# A nanobody against nucleoid-associated protein KKC06_04310

The target is nucleoid-associated protein KKC06_04310, from Bacteria candidate phyla.

Target sequence: MFNKIKQIKDMRNQASQIKQTLAEESVHAESAGGRVNIVMDGNMETLSIEINPELLTSEKKEELENAIKEAVNSAIKKAQRAMAMKIQGMGGLNMPGL

Starting nanobody, numbered sequentially along the chain: QVQLVESGGGMVQPGGSLRLSCAASGFTFSITPMSWVRRAPGKGPEWVSTIVDIDDSTSYADSVKGRFTISRDNAKNTLYLQMNSLKPEDTALYYCTALAAFEDGGDTLYILYWGQGTQVTVSS

All structures and binding effects described here are computed predictions; none is measured at the bench.

## CDR3 and CDR1 along the target's helices

The first variant, I111L in CDR3, leaves predicted binding about the same. Isoleucine lies against target M11, whereas leucine meets Q14 and A15, a turn farther along the helix. This looks like an even trade between similar hydrophobic side chains, and the starting design remains the current lead.

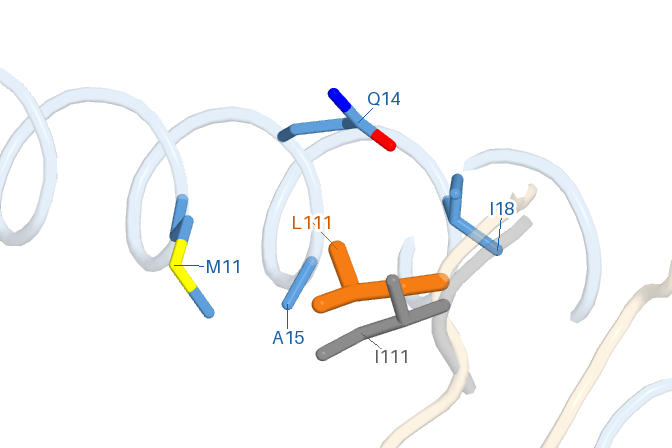
I111L beside target M11, Q14, A15 and I18, with the old side chain gray, the new one orange and target residues blue. In every panel, a dashed line is a polar contact in that particular model; some don't hold up in repeat predictions, and the text doesn't count them.

With P33F in CDR1, predicted binding is stronger. Proline contacts target Q80, while phenylalanine reaches M83, A84 and I87, a nonpolar stretch of helix that plausibly suits a broad aromatic ring. Nearby, binder T32 settles against Q80 and M83, and binder I54 gains a backbone hydrogen bond to Q80. Binder D55 moves its salt bridge from K77 to R81, and binder L99 leaves M83. P33F is carried forward.

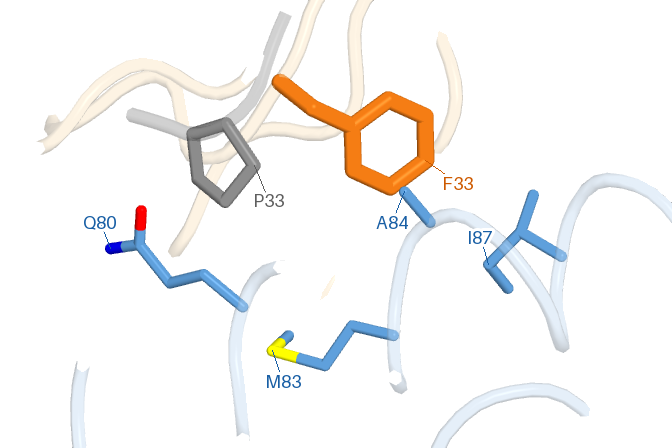
P33F with target Q80, M83, A84 and I87.

F33P + D55E + I111V ranks worse than the current lead. The restored proline only grazes target Q80 and A84, and the contacts that binder T32 and I54 had gained disappear. In CDR2, E55 pairs with target K77 instead of R81, while V111 rests on target A15. Losing the ring is a likely cause, given the previous variant, but the three swaps are not separated here.

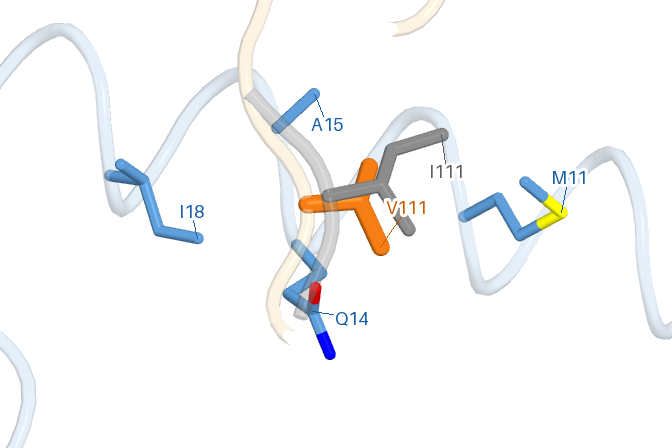
I111V with target M11, Q14, A15 and I18.

## CDR3 around target M44, M83 and I87

D107L + L109I + Y110L, all in CDR3, is predicted to impair binding. Binder Y110 lies against target L22, N43 and M83 and hydrogen-bonds to the backbone of N43. Leucine touches I18 and M83 but no longer reaches that loop. Positions 107 and 109 also lose their faint contact with target K19. The missing aromatic ring may matter, though so may the missing charge.

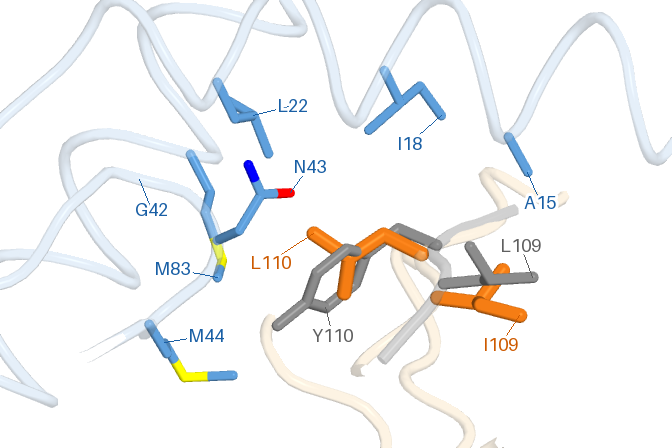
Y110L and L109I among target residues including A15, I18, L22, N43 and M83.

D53L + D107E + Y110F is a better predicted binder and becomes the current lead. E107, one methylene longer than aspartate, turns a marginal contact with target K19 into a salt bridge. F110 gives up the tyrosine's hydrogen bond and sits against target M44 and M83, whose flexible, sulfur-containing side chains are good partners for a ring. In CDR2, D53 only brushed target Q80 and L53 has no lasting contact, while neighboring I54 loses its hydrogen bond. Both the salt bridge and the methionine contacts could contribute, so no single swap earns the credit.

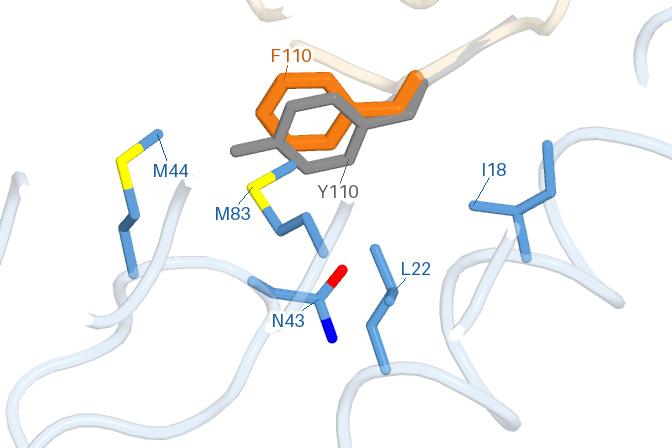
Y110F with target I18, L22, N43, M44 and M83.

For V52T + F110H, predicted affinity is much lower. In CDR2, V52 leans on target Q80 and R81, but threonine scarcely reaches Q80. H110 leaves both methionines and only skims target A15 and I18. Each swap puts a polar group where a nonpolar side chain was well seated, so either could be costly.

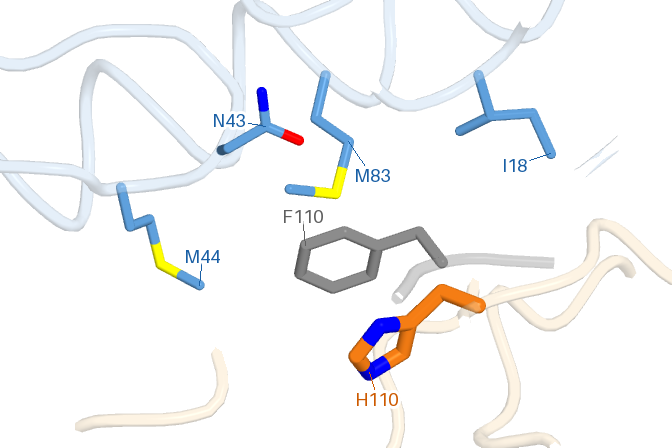
F110H with target I18, N43, M44 and M83.

F110I on its own ranks far worse. Isoleucine loses target M44 and makes only glancing contact with A15, I18 and M83. The rest of the loop adjusts, with binder E107 switching its salt bridge from target K19 to R12. This variant isolates position 110 and suggests that hydrophobicity is not enough there: a shorter, branched side chain lacks the reach and flat face of phenylalanine.

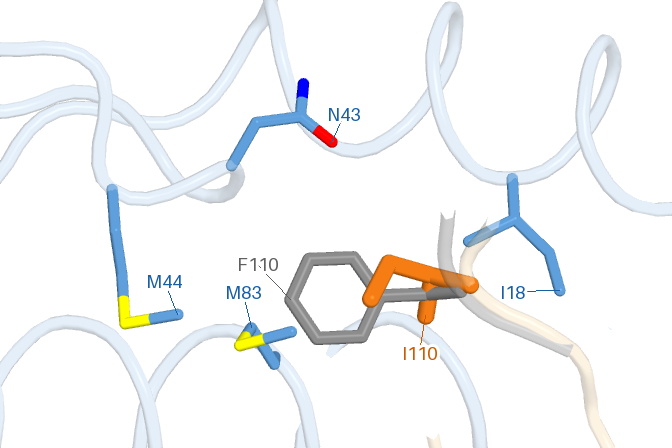
F110I with target I18, N43, M44 and M83.

L112S, two residues along CDR3, makes predicted binding much weaker. Serine keeps the backbone hydrogen bond to target Q14 and adds further hydrogen bonding to it, but leucine's contact with target I87 is gone. An extra polar interaction apparently cannot pay for uncovering that hydrophobic surface.

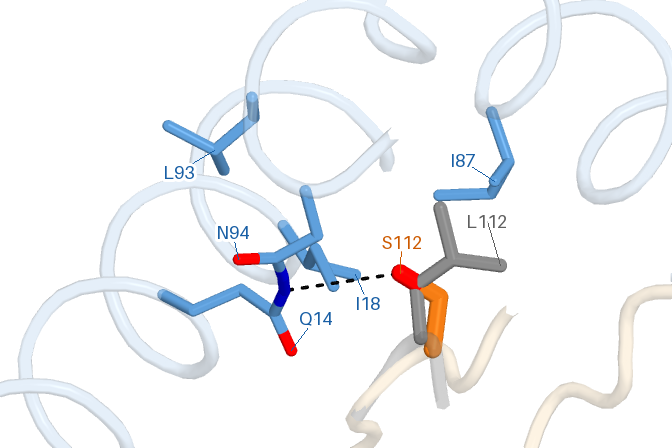
L112S with target Q14, I18, I87, L93 and N94.

F110I + L112I is a far poorer predicted binder than the current lead. I110 trades the target methionines for I18. I112 contacts target I18 and I87 but loses the backbone hydrogen bond to Q14. Since F110I alone already carries a large penalty, this says little about whether position 112 tolerates isoleucine.

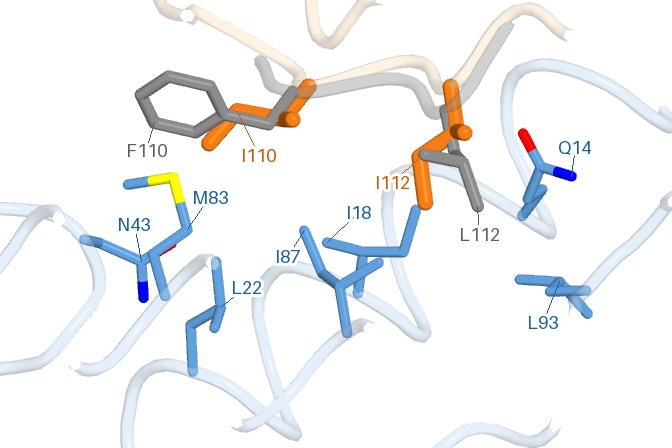
F110I and L112I among target residues including Q14, I18, M83 and I87.

## CDR2 at target K77 and R81, together with CDR3

D55W lowers predicted affinity. The aspartate forms a salt bridge with target R81, whereas tryptophan lies across I76 and K77 and hydrogen-bonds to Q80. Meanwhile binder V52 comes away from R81, and binder I54 from K77 and Q80. The bulky ring seems to gain its contacts at the expense of both the charge pair and its neighbors' fit.

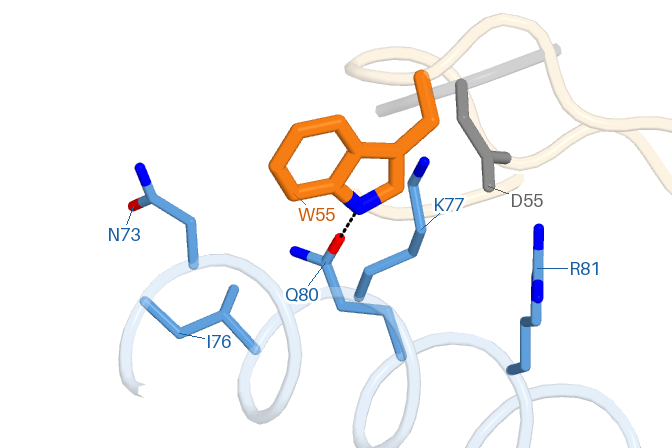
D55W with target N73, I76, K77, Q80 and R81.

Combining D55L + F110I gives much weaker predicted binding. L55 touches target K77 and R81 but cannot balance their charge. I110 again leaves the methionines, and binder E107 again moves from target K19 to R12. F110I could account for a loss this large, so the leucine's own effect is unresolved.

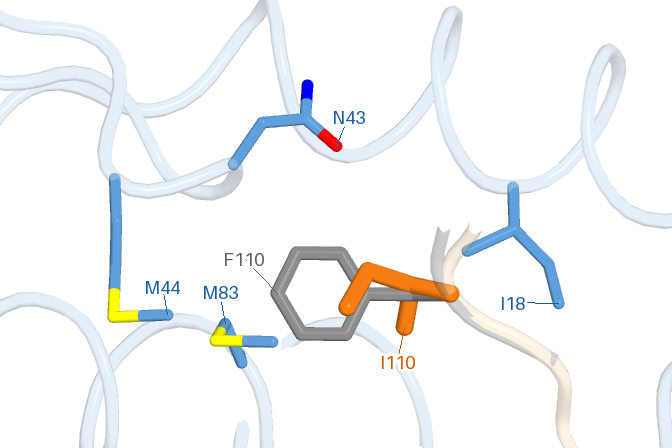
F110I beside target I18, N43, M44 and M83.

S57F + I111L is predicted to improve binding, and both swaps enter the current lead. In CDR2, S57 hardly reaches target R81, while phenylalanine rests against it; arginine's long chain and flat end offer a good surface for a ring. Binder D55 also gains contact with target K77. L111 meets target M11, Q14 and A15, just as isoleucine does in the preceding lead. That, and the neutral result for I111L earlier, point toward F57, although S57F is never tested alone.

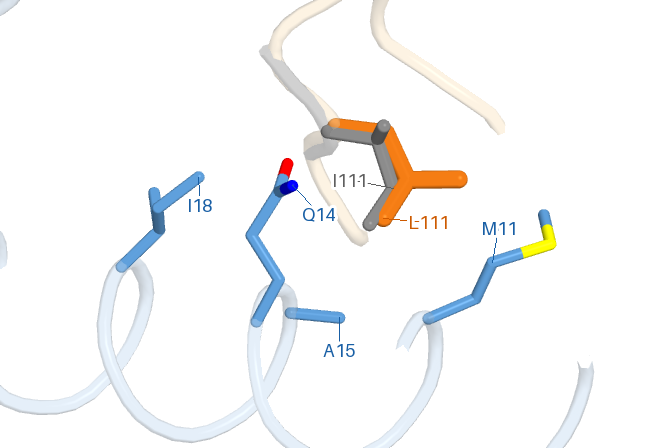
I111L beside target M11, Q14, A15 and I18.

Against this lead, F57I + F110H ranks worse. I57 keeps only a light touch on target R81, and binder D55 loses its contact with K77. H110 holds on to target M83 but not M44. Both phenylalanine sites are loosened together, so the loss cannot be divided between them.

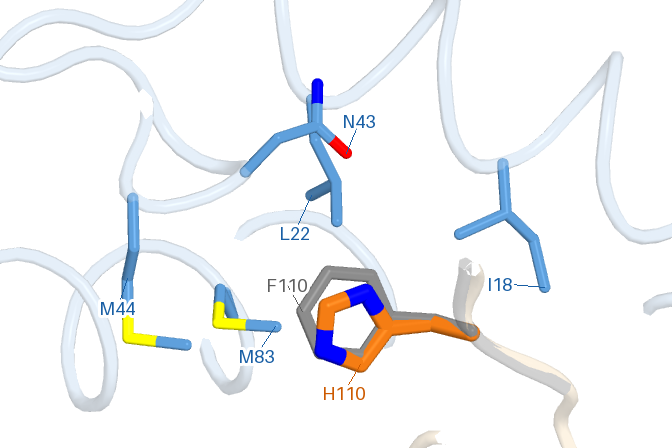
F110H with target I18, L22, N43, M44 and M83.

With V52G + F110R + L111T, predicted affinity is far lower. Glycine removes the side chain that lay against target Q80 and R81. R110 brushes several target residues, including I18 and M83, without seating on any. T111 exchanges leucine's fit along target M11, Q14 and A15 for a hydrogen bond to Q14. Stripping nonpolar contact from several sites at once probably explains the result.

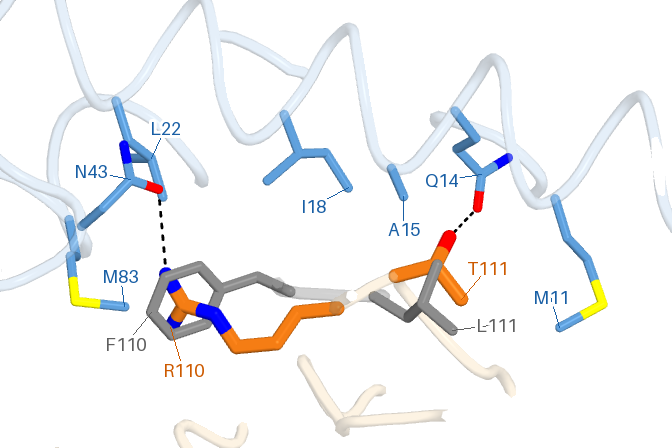
F110R and L111T with target M11, Q14, A15, I18, L22, N43 and M83.

## Neighboring positions in CDR1 and CDR3

T32K in CDR1 ranks about level with the current lead and is not kept. Threonine contacts target Q80 and M83, while lysine retains only M83, which binder F33 now also touches. The small gains and losses appear to cancel.

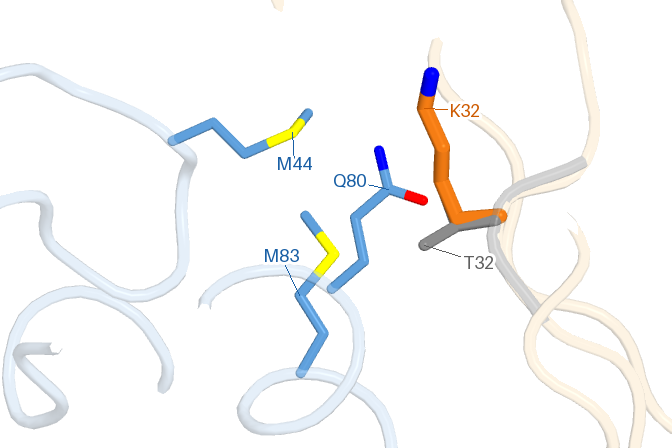
T32K with target M44, Q80 and M83.

A101S in CDR3 makes no appreciable difference to predicted binding. Neither alanine nor serine has a persistent contact with the target, so the added hydroxyl has no evident partner there. Alanine stays.

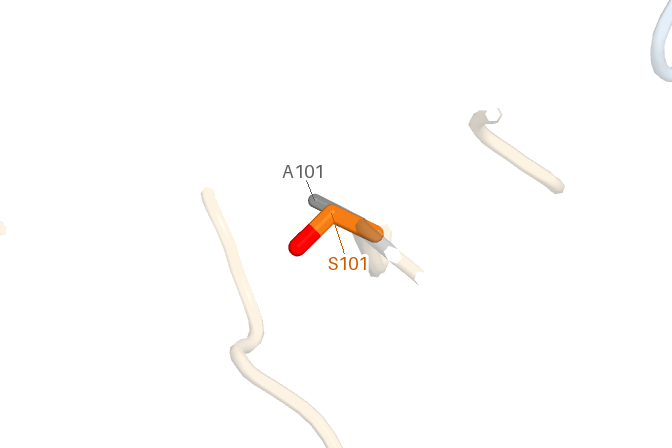
A101S, with no target residue near enough to be drawn.

## CDR2 position 55 and the basic patch

After D55E, predicted affinity is essentially unchanged. Glutamate reproduces both the contact with target K77 and the salt bridge with R81, suggesting that the site accepts an acid of either length. The current lead keeps aspartate.

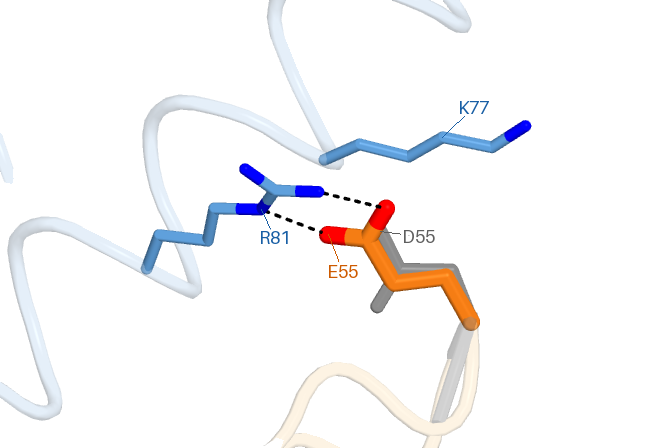
D55E with target K77 and R81.

D55K is predicted to impair binding severely. Lysine loses the K77 contact and the R81 salt bridge and finds no stable replacement on the target. Binder V52 also parts from R81, and binder I54 from Q80. Repulsion from this positively charged patch is the natural inference, and it fits the series: another acid is tolerated, neutral tryptophan ranks worse, and a base ranks far worse.

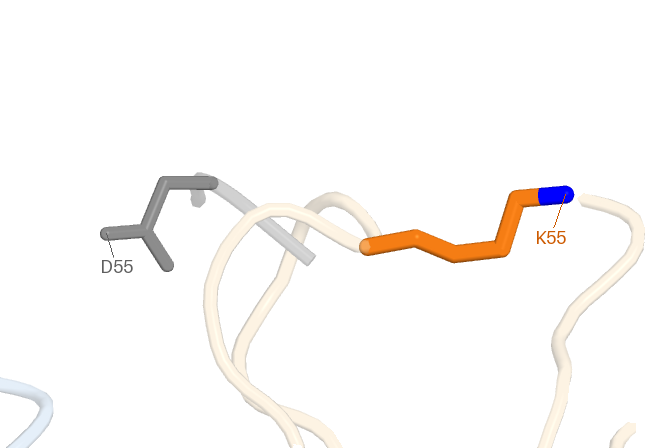
D55K, with the old binder laid onto the new pose and no target residue near enough to be drawn.

## The whole interface

The best design carries P33F + D53L + S57F + D107E + Y110F + I111L. It ranks far better than the starting nanobody, and its interface is predicted with confidence.

Final sequence: QVQLVESGGGMVQPGGSLRLSCAASGFTFSITFMSWVRRAPGKGPEWVSTIVLIDDFTSYADSVKGRFTISRDNAKNTLYLQMNSLKPEDTALYYCTALAAFEDGGETLFLLYWGQGTQVTVSS

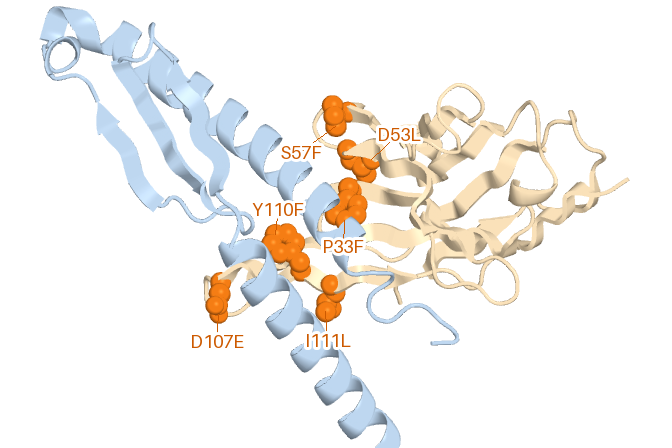
The whole final complex, with the target pale blue, the binder pale orange and side chains that differ from the start as orange spheres.

The predictions favor well-fitted nonpolar side chains over target M44, M83, A84 and I87. The binder supplies phenylalanine at 33 for A84 and I87, phenylalanine at 110 for the methionines, and leucine at 112 for I87. Each of these preferences is supported by a single swap. At binder position 111, leucine and isoleucine serve about equally well along the target helix from M11 to A15.

At target K77 and R81, the predictions favor an acid at binder position 55. Binder V52 and F57 beside R81, and binder E107 opposite K19, also belong to the favored arrangement, though their evidence comes only from combined swaps. Framework residues V37, R39, P45, Y95 and W114 cradle the target's C-terminal loop around M95, but no variant tests them.

The changes to avoid are a positive charge or tryptophan at 55, serine at 112, and isoleucine at 110, where variants carrying leucine, histidine or arginine also rank worse. Across these designs, higher predicted affinity goes with covering the target's hydrophobic surface and pairing its basic residues, and a new hydrogen bond does not make up for losing either.